Scientist: How does a binder cover exposed hydrophobic side chains while satisfying the charges scattered around them? That is the problem at this largely helical site on a DUF4376 domain-containing protein from Phyllobacteriaceae.

The target is: MIDSATYTESGTIIAVIDGKQVSVPDDPANRHRRMISEWEAGGGVIEPYQPPAPTAADVNSERDRRIAAGTTLTVAGYGSIPITGTLRDQIALEALRSRAVKLADDGVTEPVMLLRDRDNVTHNLTPAQMVELVDAGMAWIEATMRVSWAMKDATAPFEAGIPADYADDQYWP

The starting design, a 64-residue minibinder, is: MESSESAEERRRRFRRLLRSFFREARAILKRFEEHGGSNGADAAIFREELERLAERFAEAWGKM

Predicted structure:
């Protein structure tokens, strides 16, 4: 007696037959598969694959993937600069910010700071533009972290917990 | 009750983690600059220090 049947991601079937769970190949020569086919003819339905509920670790992985892939930042009076946000890139950007602050304190206003972006395009920025770029990058990273915290903590707008489609672009800055 | 951390507490912890990481990275880079004109072995040692720092930071980051 077939109690239930559900497809797996690989296309096999997990069925409960006589109260016991069995893994069934989707092969018409298989005895259990034929039992499932007869059950289907009688009105049984093989449920579609149901992916597991997302976890906090899944959210963290997606968050970190997005930060590493980076984003495009707009710098007033200059234009758009695509950056990556890996931890190594955050070190490099912070070092550049620190140098930019010193140059600005020394009265430098000329575009004297080189930056190679994610696409290997070289930009020449003023110290003020460099500070703006790095501050915008860190704000974006913090916003991305905040989404992951809201999902994991089930706080607004994720009061119902981690959405099944947590990786959808709509949720991330 | 394994987690009672509020969003604001987590934000403060994250900012503390970043400040600590950047402070240590700047300290390593300052020592490297003070060894200016150093041979390749000295440069490799400082690179290893930065890599070990990044690994420790990545571990702490993963807990956020």
């Amino acid at each position: 007696m077939i109690d239930s049947a559900t497809y797996t991601e690989s296309g096999t079937i997990i069925a409960v037959i006589d109260g016991k769970q069995v893994s069934v190949p989707d092969d018409p020569a298989n005895r259990h598969r034929r039992m499932i086919s007869e059950w289907e003819a009688g009105g049984g339905v093989i449920e579609p694959y149901q992916p597991p509920a997302p976890t906090a670790a899944d959210v963290n992985s997606e968050r970190d993937r997005r930060i590493a892939a980076g984003t495009t930042l707009t710098v007033a009076g200059y234009g758009s600069i695509p950056i990556t946000g890996t931890l190594r890139d955050q070190i490099a950007l912070e070092a550049l910010r620190s140098r930019a602050v010193k140059l600005a304190d020394d009265g430098v206003t000329e575009p004297v700071m080189l930056l190679r972006d994610r696409d290997n395009v070289t930009h020449n920025l003023t110290p003020a533009q460099m500070v703006e770029l790095v501050d915008a990058g860190m704000a974006w990273i913090e916003a991305t972290m905040r989404v992951s915290w809201a999902m994991k903590d089930a706080t607004a707008p994720f009061e119902a917990g981690i959405p099944a489609d947590y990786a959808d672009d709509q949720y991330w800055p | 009750m394994e987690s009672s951390e509020s969003a604001e507490e987590r934000r403060r912890r994250f900012r503390r983690l970043l400040r600590s990481f950047f402070r240590e990275a700047r300290a390593i880079l300052k020592r490297f600059e003070e060894h200016g004109g150093s041979n390749g072995a000295d440069a490799a040692i400082f690179r290893e220090e930065l890599e070990r720092l990044a690994e420790r930071f990545a571990e702490a980051w993963g807990k956020m």

Colleague: Bear in mind that every structure and binding effect we discuss is computed, not measured.

Scientist: I can only afford mutants that improve binding. Does methionine 64 to valine qualify? The binder's terminal Met64 rests against target Met145, and its backbone hydrogen-bonds to Trp149 and Lys152.

Colleague: It doesn't; predicted binding goes down. Valine keeps those interactions and adds packing against Trp149, while binder Leu29 meets target Ala95, so the contacts don't explain the loss.

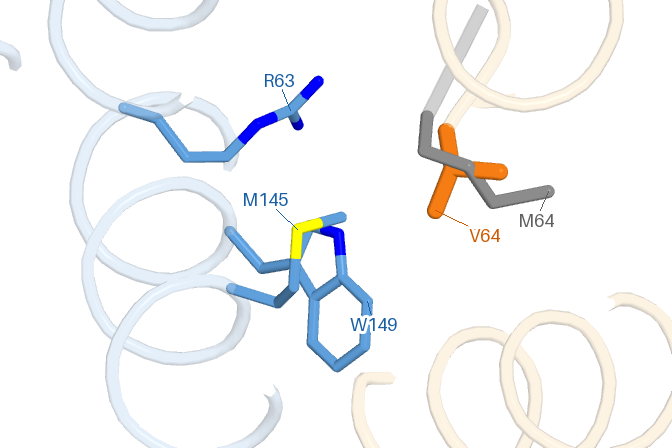
Methionine 64 to valine, with the old side chain gray, the new one orange, and target Arg63, Met145 and Trp149 blue. Only one of the repeated predictions is pictured each time, with dashes for its possible hydrogen bonds; a bond that most other predictions lack is treated as absent in the text.

Scientist: Do arginine 10 to asparagine, alanine 58 to tyrosine and methionine 64 to glutamine together improve binding? Arg10, in the binder's first helix, lies against target Trp149 and salt-bridges to Asp153. Ala58, in the second, grazes target Leu87.

Colleague: No, they make predicted binding far worse. No reliable bound arrangement emerges. Losing the salt bridge may contribute, but the substitutions can't be judged separately.

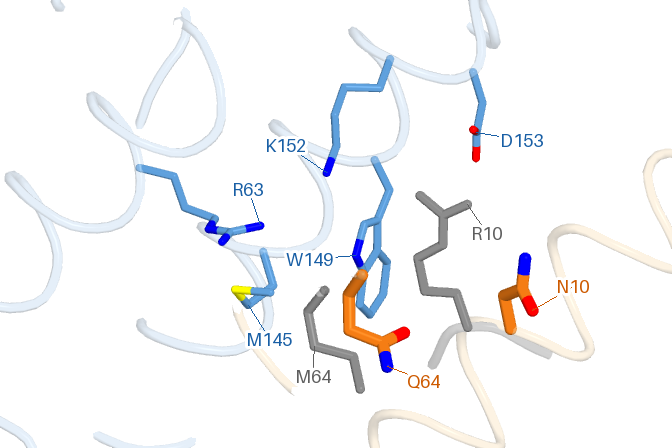
Methionine 64 to glutamine and arginine 10 to asparagine, with target Met145, Trp149 and Asp153.

Scientist: Does tryptophan 61 to aspartate represent an improvement? This second-helix residue hydrogen-bonds to the target's Asp64 and nestles among its Ile67, Leu87 and Met145.

Colleague: No, a large predicted regression, with no dependable placement. It probably strips away hydrophobic packing while bringing a negative charge near target Asp64.

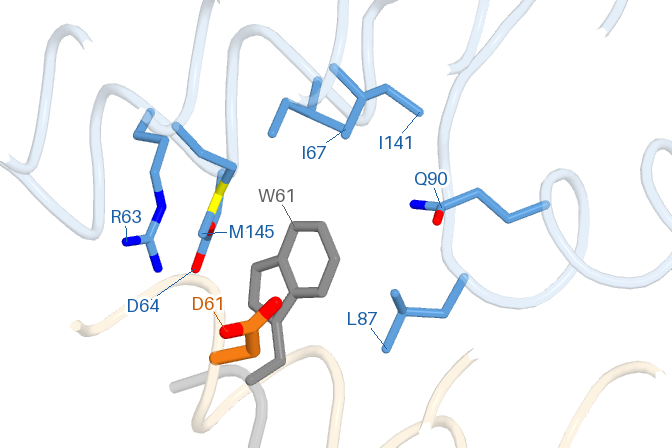
Tryptophan 61 to aspartate, overlaid on the earlier design's pose, with target Asp64, Ile67, Leu87 and Met145.

Scientist: We're deciding what to keep. Should glutamate 5 to aspartate, arginine 10 to isoleucine and phenylalanine 57 to tryptophan weaken binding? Binder Glu5 has no lasting target contact, and Phe57, in the second helix, touches target Leu87.

Colleague: Yes, this mutant should bind far worse than the start. Its position is uncertain, so I can't apportion blame, though isoleucine cannot replace Arg10's charge.

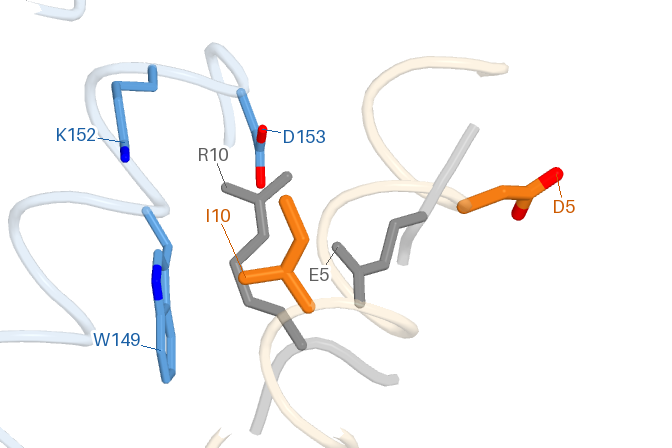
Arginine 10 to isoleucine and glutamate 5 to aspartate, with target Trp149, Lys152 and Asp153.

Scientist: Evaluate phenylalanine 21 to valine, where the first helix leans on target Ile91.

Colleague: It is predicted to outperform the start, and becomes the working design. Val21 still touches Ile91, and binder Phe57 now reaches target Gln90. The smaller side chain may let the helices settle more comfortably against the target.

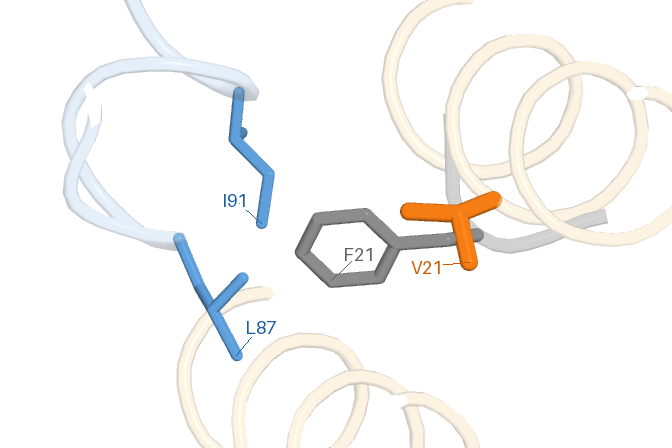
Phenylalanine 21 to valine, with target Leu87 and Ile91.

Scientist: Do phenylalanine 22 to methionine, alanine 25 to aspartate and arginine 26 to glutamine improve complementarity along that helix? Phe22 contacts target Gln90, Glu94 and Met138; Ala25 brushes target Ile91; Arg26 salt-bridges to target Glu94 and touches Ser98.

Colleague: No, modelled binding worsens greatly. Met22 retains only Glu94, Asp25 presses against Ile91, and Gln26 trades the salt bridge for a hydrogen bond to Ser98. Binder Trp61 gains target Ile141, but lost interactions and a charge against a hydrophobic residue plausibly outweigh that.

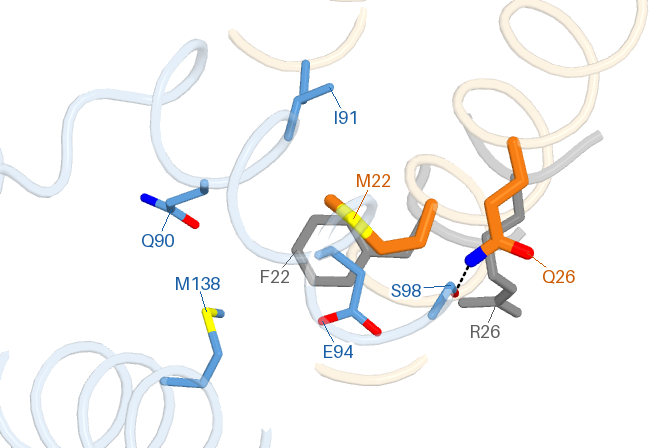
Phenylalanine 22 to methionine and arginine 26 to glutamine, with target Gln90, Glu94, Ser98 and Met138.

Scientist: Does arginine 10 to lysine earn a place in my budget? Arg10 engages target Trp149 and Asp153, but sits near the target's positively charged Lys152.

Colleague: It doesn't; predicted binding is flat, so arginine stays. Lysine preserves the Trp149 packing and the Asp153 salt bridge, suggesting that either long, positive side chain serves.

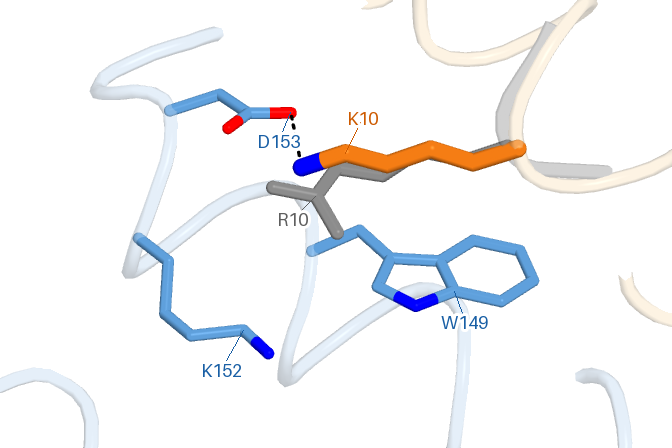
Arginine 10 to lysine, with target Trp149, Lys152 and Asp153.

Scientist: Does leucine 18 to arginine improve binding? This first-helix leucine sits against target Met138.

Colleague: No, it's predicted to be roughly neutral, and leucine stays. Arginine keeps that contact, hydrogen-bonds to Met138's backbone and salt-bridges to target Glu142. The cost of pulling water off those charges may cancel the benefit.

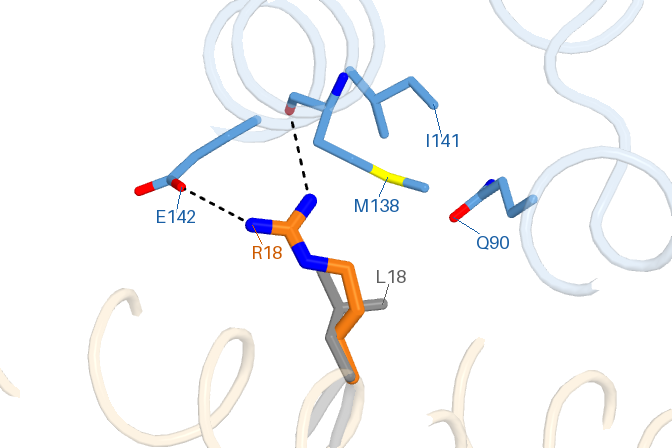
Leucine 18 to arginine, with target Met138 and Glu142.

Scientist: With Val21 in place, is methionine 64 to valine an improvement? Met64 still contacts target Met145, Trp149 and Lys152.

Colleague: No, a predicted regression. The backbone hydrogen bond to Lys152 disappears, although valine also fares worse in the starting design, where that bond survives.

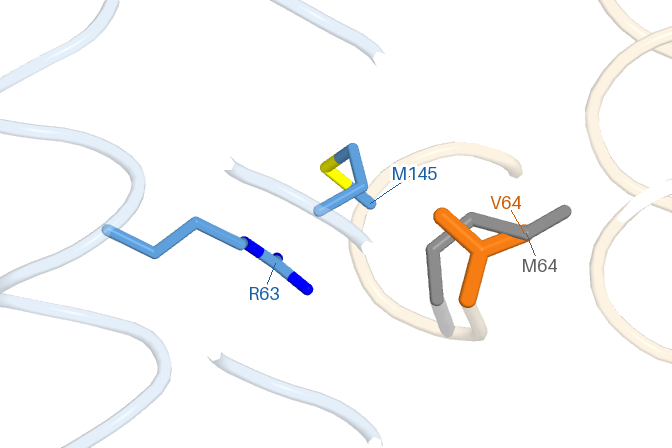
Methionine 64 to valine, with target Arg63 and Met145.

Scientist: Should a mutant combining serine 20 to glutamine, arginine 26 to alanine and methionine 64 to valine bind worse than the working design? In the first helix, Ser20 has no regular target partner, whereas Arg26 pairs with target Glu94.

Colleague: Yes, it is expected to bind far worse. That salt bridge goes and binder Phe22 loses target Gln90, although Val64's backbone gains target Arg63 and binder Arg11 gains target Trp149. The missing salt bridge may compound valine's penalty.

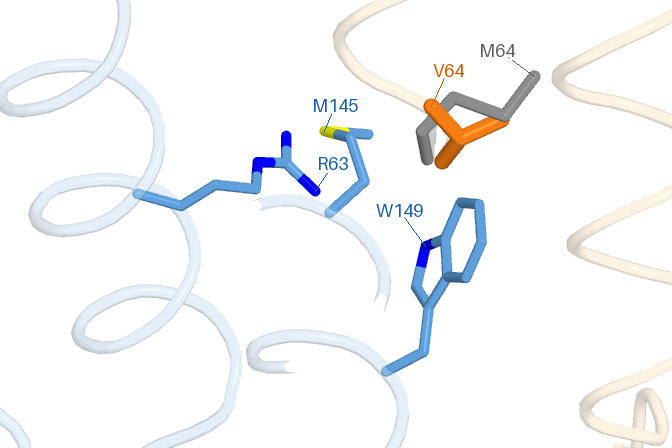
Methionine 64 to valine, with target Arg63, Met145 and Trp149.

Scientist: Evaluate leucine 18 to phenylalanine, phenylalanine 22 to leucine and phenylalanine 57 to leucine. Between them, the original residues cover target Leu87, Gln90, Ile91, Glu94 and Met138.

Colleague: The mutant is predicted to underperform badly, with no trustworthy binding geometry. All three positions stay hydrophobic, so shape probably matters too.

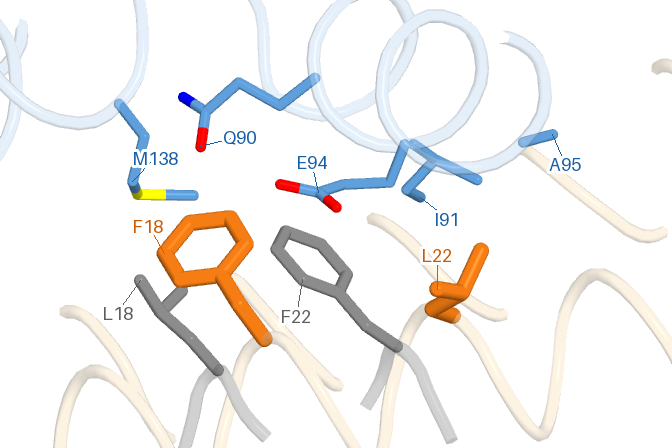
Phenylalanine 22 to leucine and leucine 18 to phenylalanine, with target Gln90, Ile91, Glu94 and Met138.

Scientist: Do glutamate 5 to arginine, phenylalanine 14 to tyrosine and alanine 54 to aspartate improve complementarity? In the first helix, Glu5 skims target Asp153, and Phe14 lies against target Glu142, Met145 and Trp149. In the second, Ala54 touches target Arg88.

Colleague: Yes, predicted binding improves, and all three enter the working design. Asp54 forms a salt bridge with Arg88, Tyr14 keeps the same partners, and Arg5 makes no persistent contact. Binder Phe57 loses target Gln90. The new charge pair is a plausible cause, but it isn't isolated.

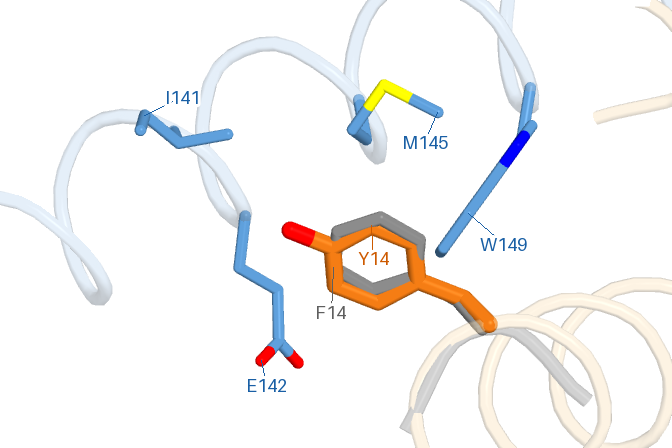
Phenylalanine 14 to tyrosine, with target Glu142, Met145 and Trp149.

Scientist: On this background, does methionine 64 to valine qualify for my budget? Met64's partners are unchanged.

Colleague: It doesn't; computed binding falls. Valine still touches target Met145, while its backbone bonds to target Arg63 and Lys152 and releases Trp149. The hydrogen bonds vary between backgrounds but the penalty persists, so perhaps the longer, flexible methionine simply fits better.

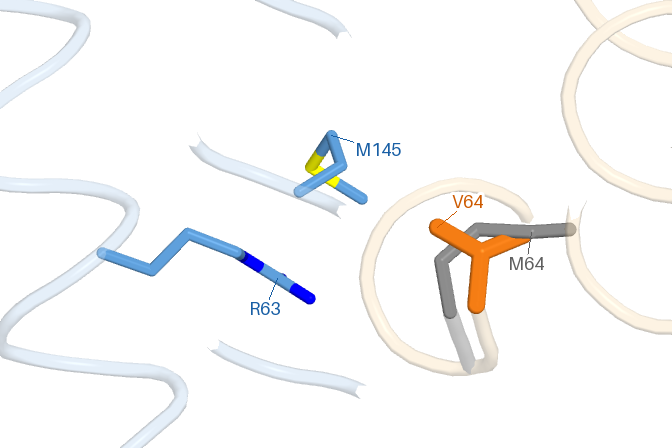
Methionine 64 to valine, beside target Arg63 and Met145.

Scientist: Does reverting tyrosine 14 to phenylalanine improve binding? Its ring contacts target Glu142, Met145 and Trp149.

Colleague: No, the prediction is roughly neutral, and Tyr14 stays. Phenylalanine has the same partners, so the hydroxyl seems dispensable. That points to binder Asp54, Arg5 or both for the earlier gain.

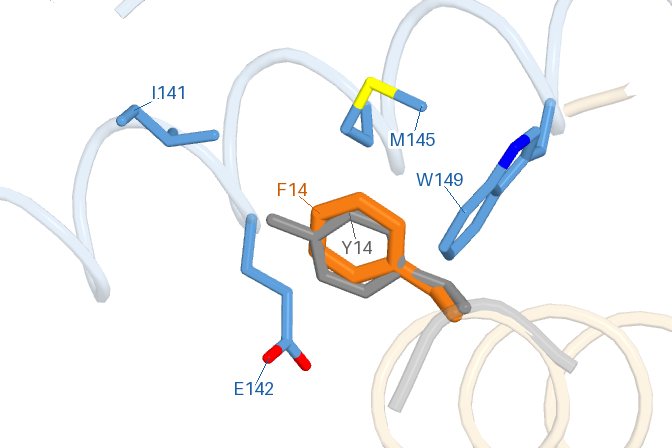
Tyrosine 14 to phenylalanine, with target Glu142, Met145 and Trp149.

Scientist: Do alanine 7 to proline, valine 21 to methionine and methionine 64 to valine represent an improvement? Ala7, early in the first helix, has no consistent target contact; Val21 touches target Ile91.

Colleague: No, a large predicted regression. Met21 reaches target Leu87 as well as Ile91, and Val64 keeps methionine's partners, but binder Trp61 loses target Ile67. Beyond valine's penalty, proline may disturb the helix, and Met21 may restore unhelpful bulk.

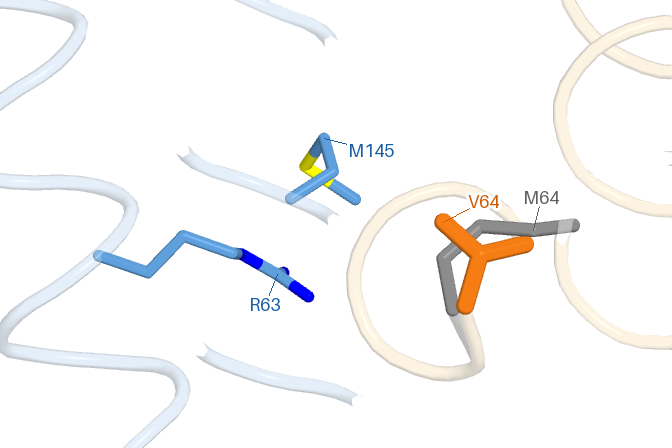
Methionine 64 to valine within this mutant, with target Arg63 and Met145.

Scientist: Should we expect worse binding from alanine 7 to proline, tyrosine 14 to phenylalanine and methionine 64 to valine? Both Tyr14 and Met64 adjoin target Met145 and Trp149.

Colleague: Yes, it is predicted to be worse than the working design. Phe14 keeps the ring's contacts, while Val64 loses the bond to target Lys152. Given its effect alone, valine could account for the decline.

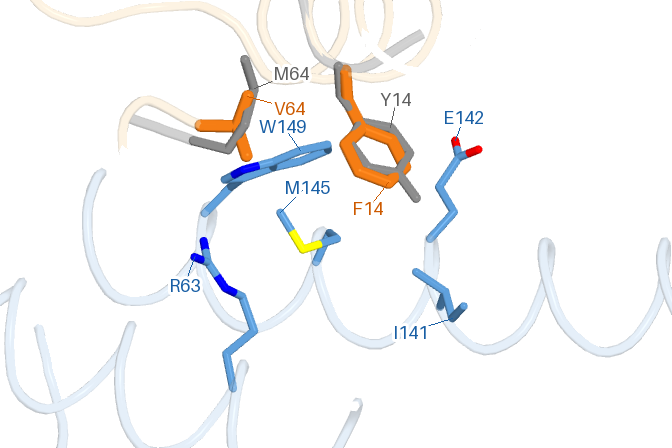
Tyrosine 14 to phenylalanine and methionine 64 to valine, with target Glu142, Met145 and Trp149.

Scientist: Evaluate tyrosine 14 to phenylalanine, leucine 18 to arginine and methionine 64 to valine. In the working design, Leu18 only grazes target Gln90.

Colleague: Predicted binding falls far short. Arg18 hydrogen-bonds to Gln90, touches target Met138 and pairs with target Glu94, which binder Arg26 loses. Met138 gains binder Phe14 but loses Phe22, binder Val21 shifts from target Ile91 to Leu87, and Val64 keeps only its bond to target Trp149. Competition between the arginines may contribute, though no substitution is isolated.

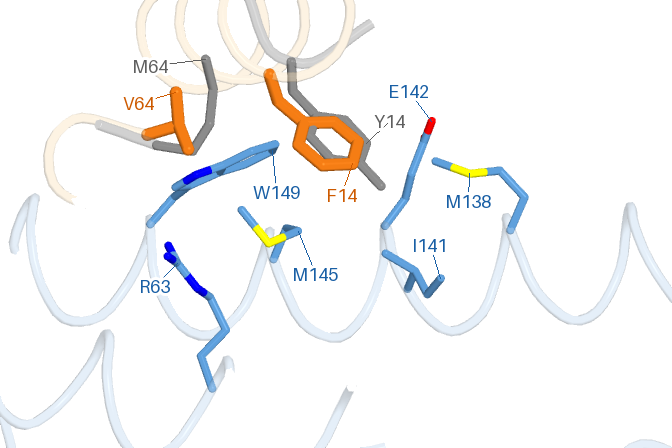
Tyrosine 14 to phenylalanine and methionine 64 to valine, with target Met138, Met145 and Trp149.

Scientist: Do leucine 18 to phenylalanine, leucine 29 to lysine and alanine 58 to valine improve complementarity? The originals make only glancing contact with target Gln90, Ala95 and Leu87, respectively.

Colleague: No, modelled binding worsens sharply, and no convincing complex emerges. Crowding or disturbed packing between the binder's helices is possible, but there are no reliable contacts to judge by.

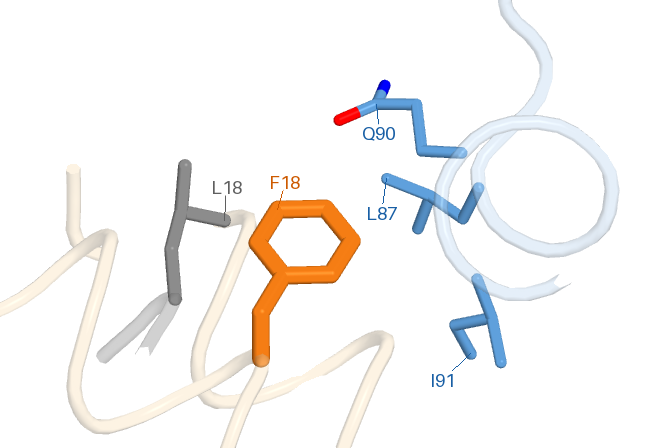
Leucine 18 to phenylalanine, with target Leu87, Gln90 and Ile91.

Scientist: Which design comes out best?

Colleague: The one carrying glutamate 5 to arginine, phenylalanine 14 to tyrosine, phenylalanine 21 to valine and alanine 54 to aspartate. It is predicted to bind far better than the start, with a confidently modelled interface.

Its sequence is: MESSRSAEERRRRYRRLLRSVFREARAILKRFEEHGGSNGADAAIFREELERLDERFAEAWGKM

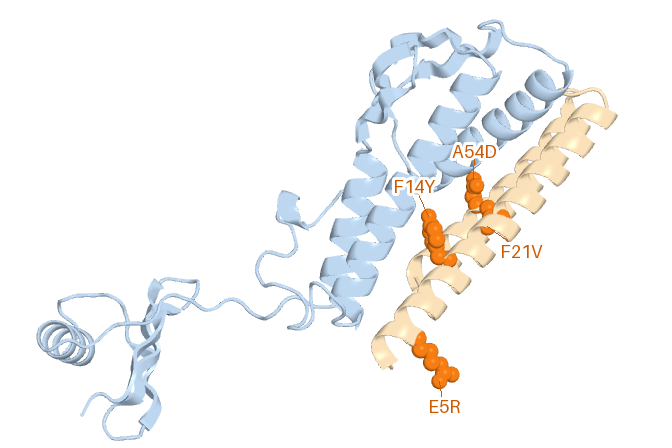
The whole final complex, with the target pale blue, the binder pale orange and side chains that differ from the start as orange spheres.

Scientist: So what does this target want from a binder?

Colleague: The predictions favor a well-fitted hydrophobic center. That means tryptophan at binder position 61, hydrogen-bonded to target Asp64 amid Ile67, Leu87 and Met145; phenylalanine or tyrosine at 14; and methionine at 64. Around target Ile91, they favor compact valine at 21, with phenylalanines retained at 22 and 57, though those two are only ever changed in combinations.

Around that center, they favor matched charges: arginine or lysine at 10 for target Asp153 and, less certainly, arginine at 26 for target Glu94 and aspartate at 54 for target Arg88. Binder Arg15 pairs with target Glu142 but is never varied.

They argue against aspartate at 61, valine at 64 and reshuffling several hydrophobic shapes at once. And as arginine at 18 suggests, an extra salt bridge need not improve predicted binding.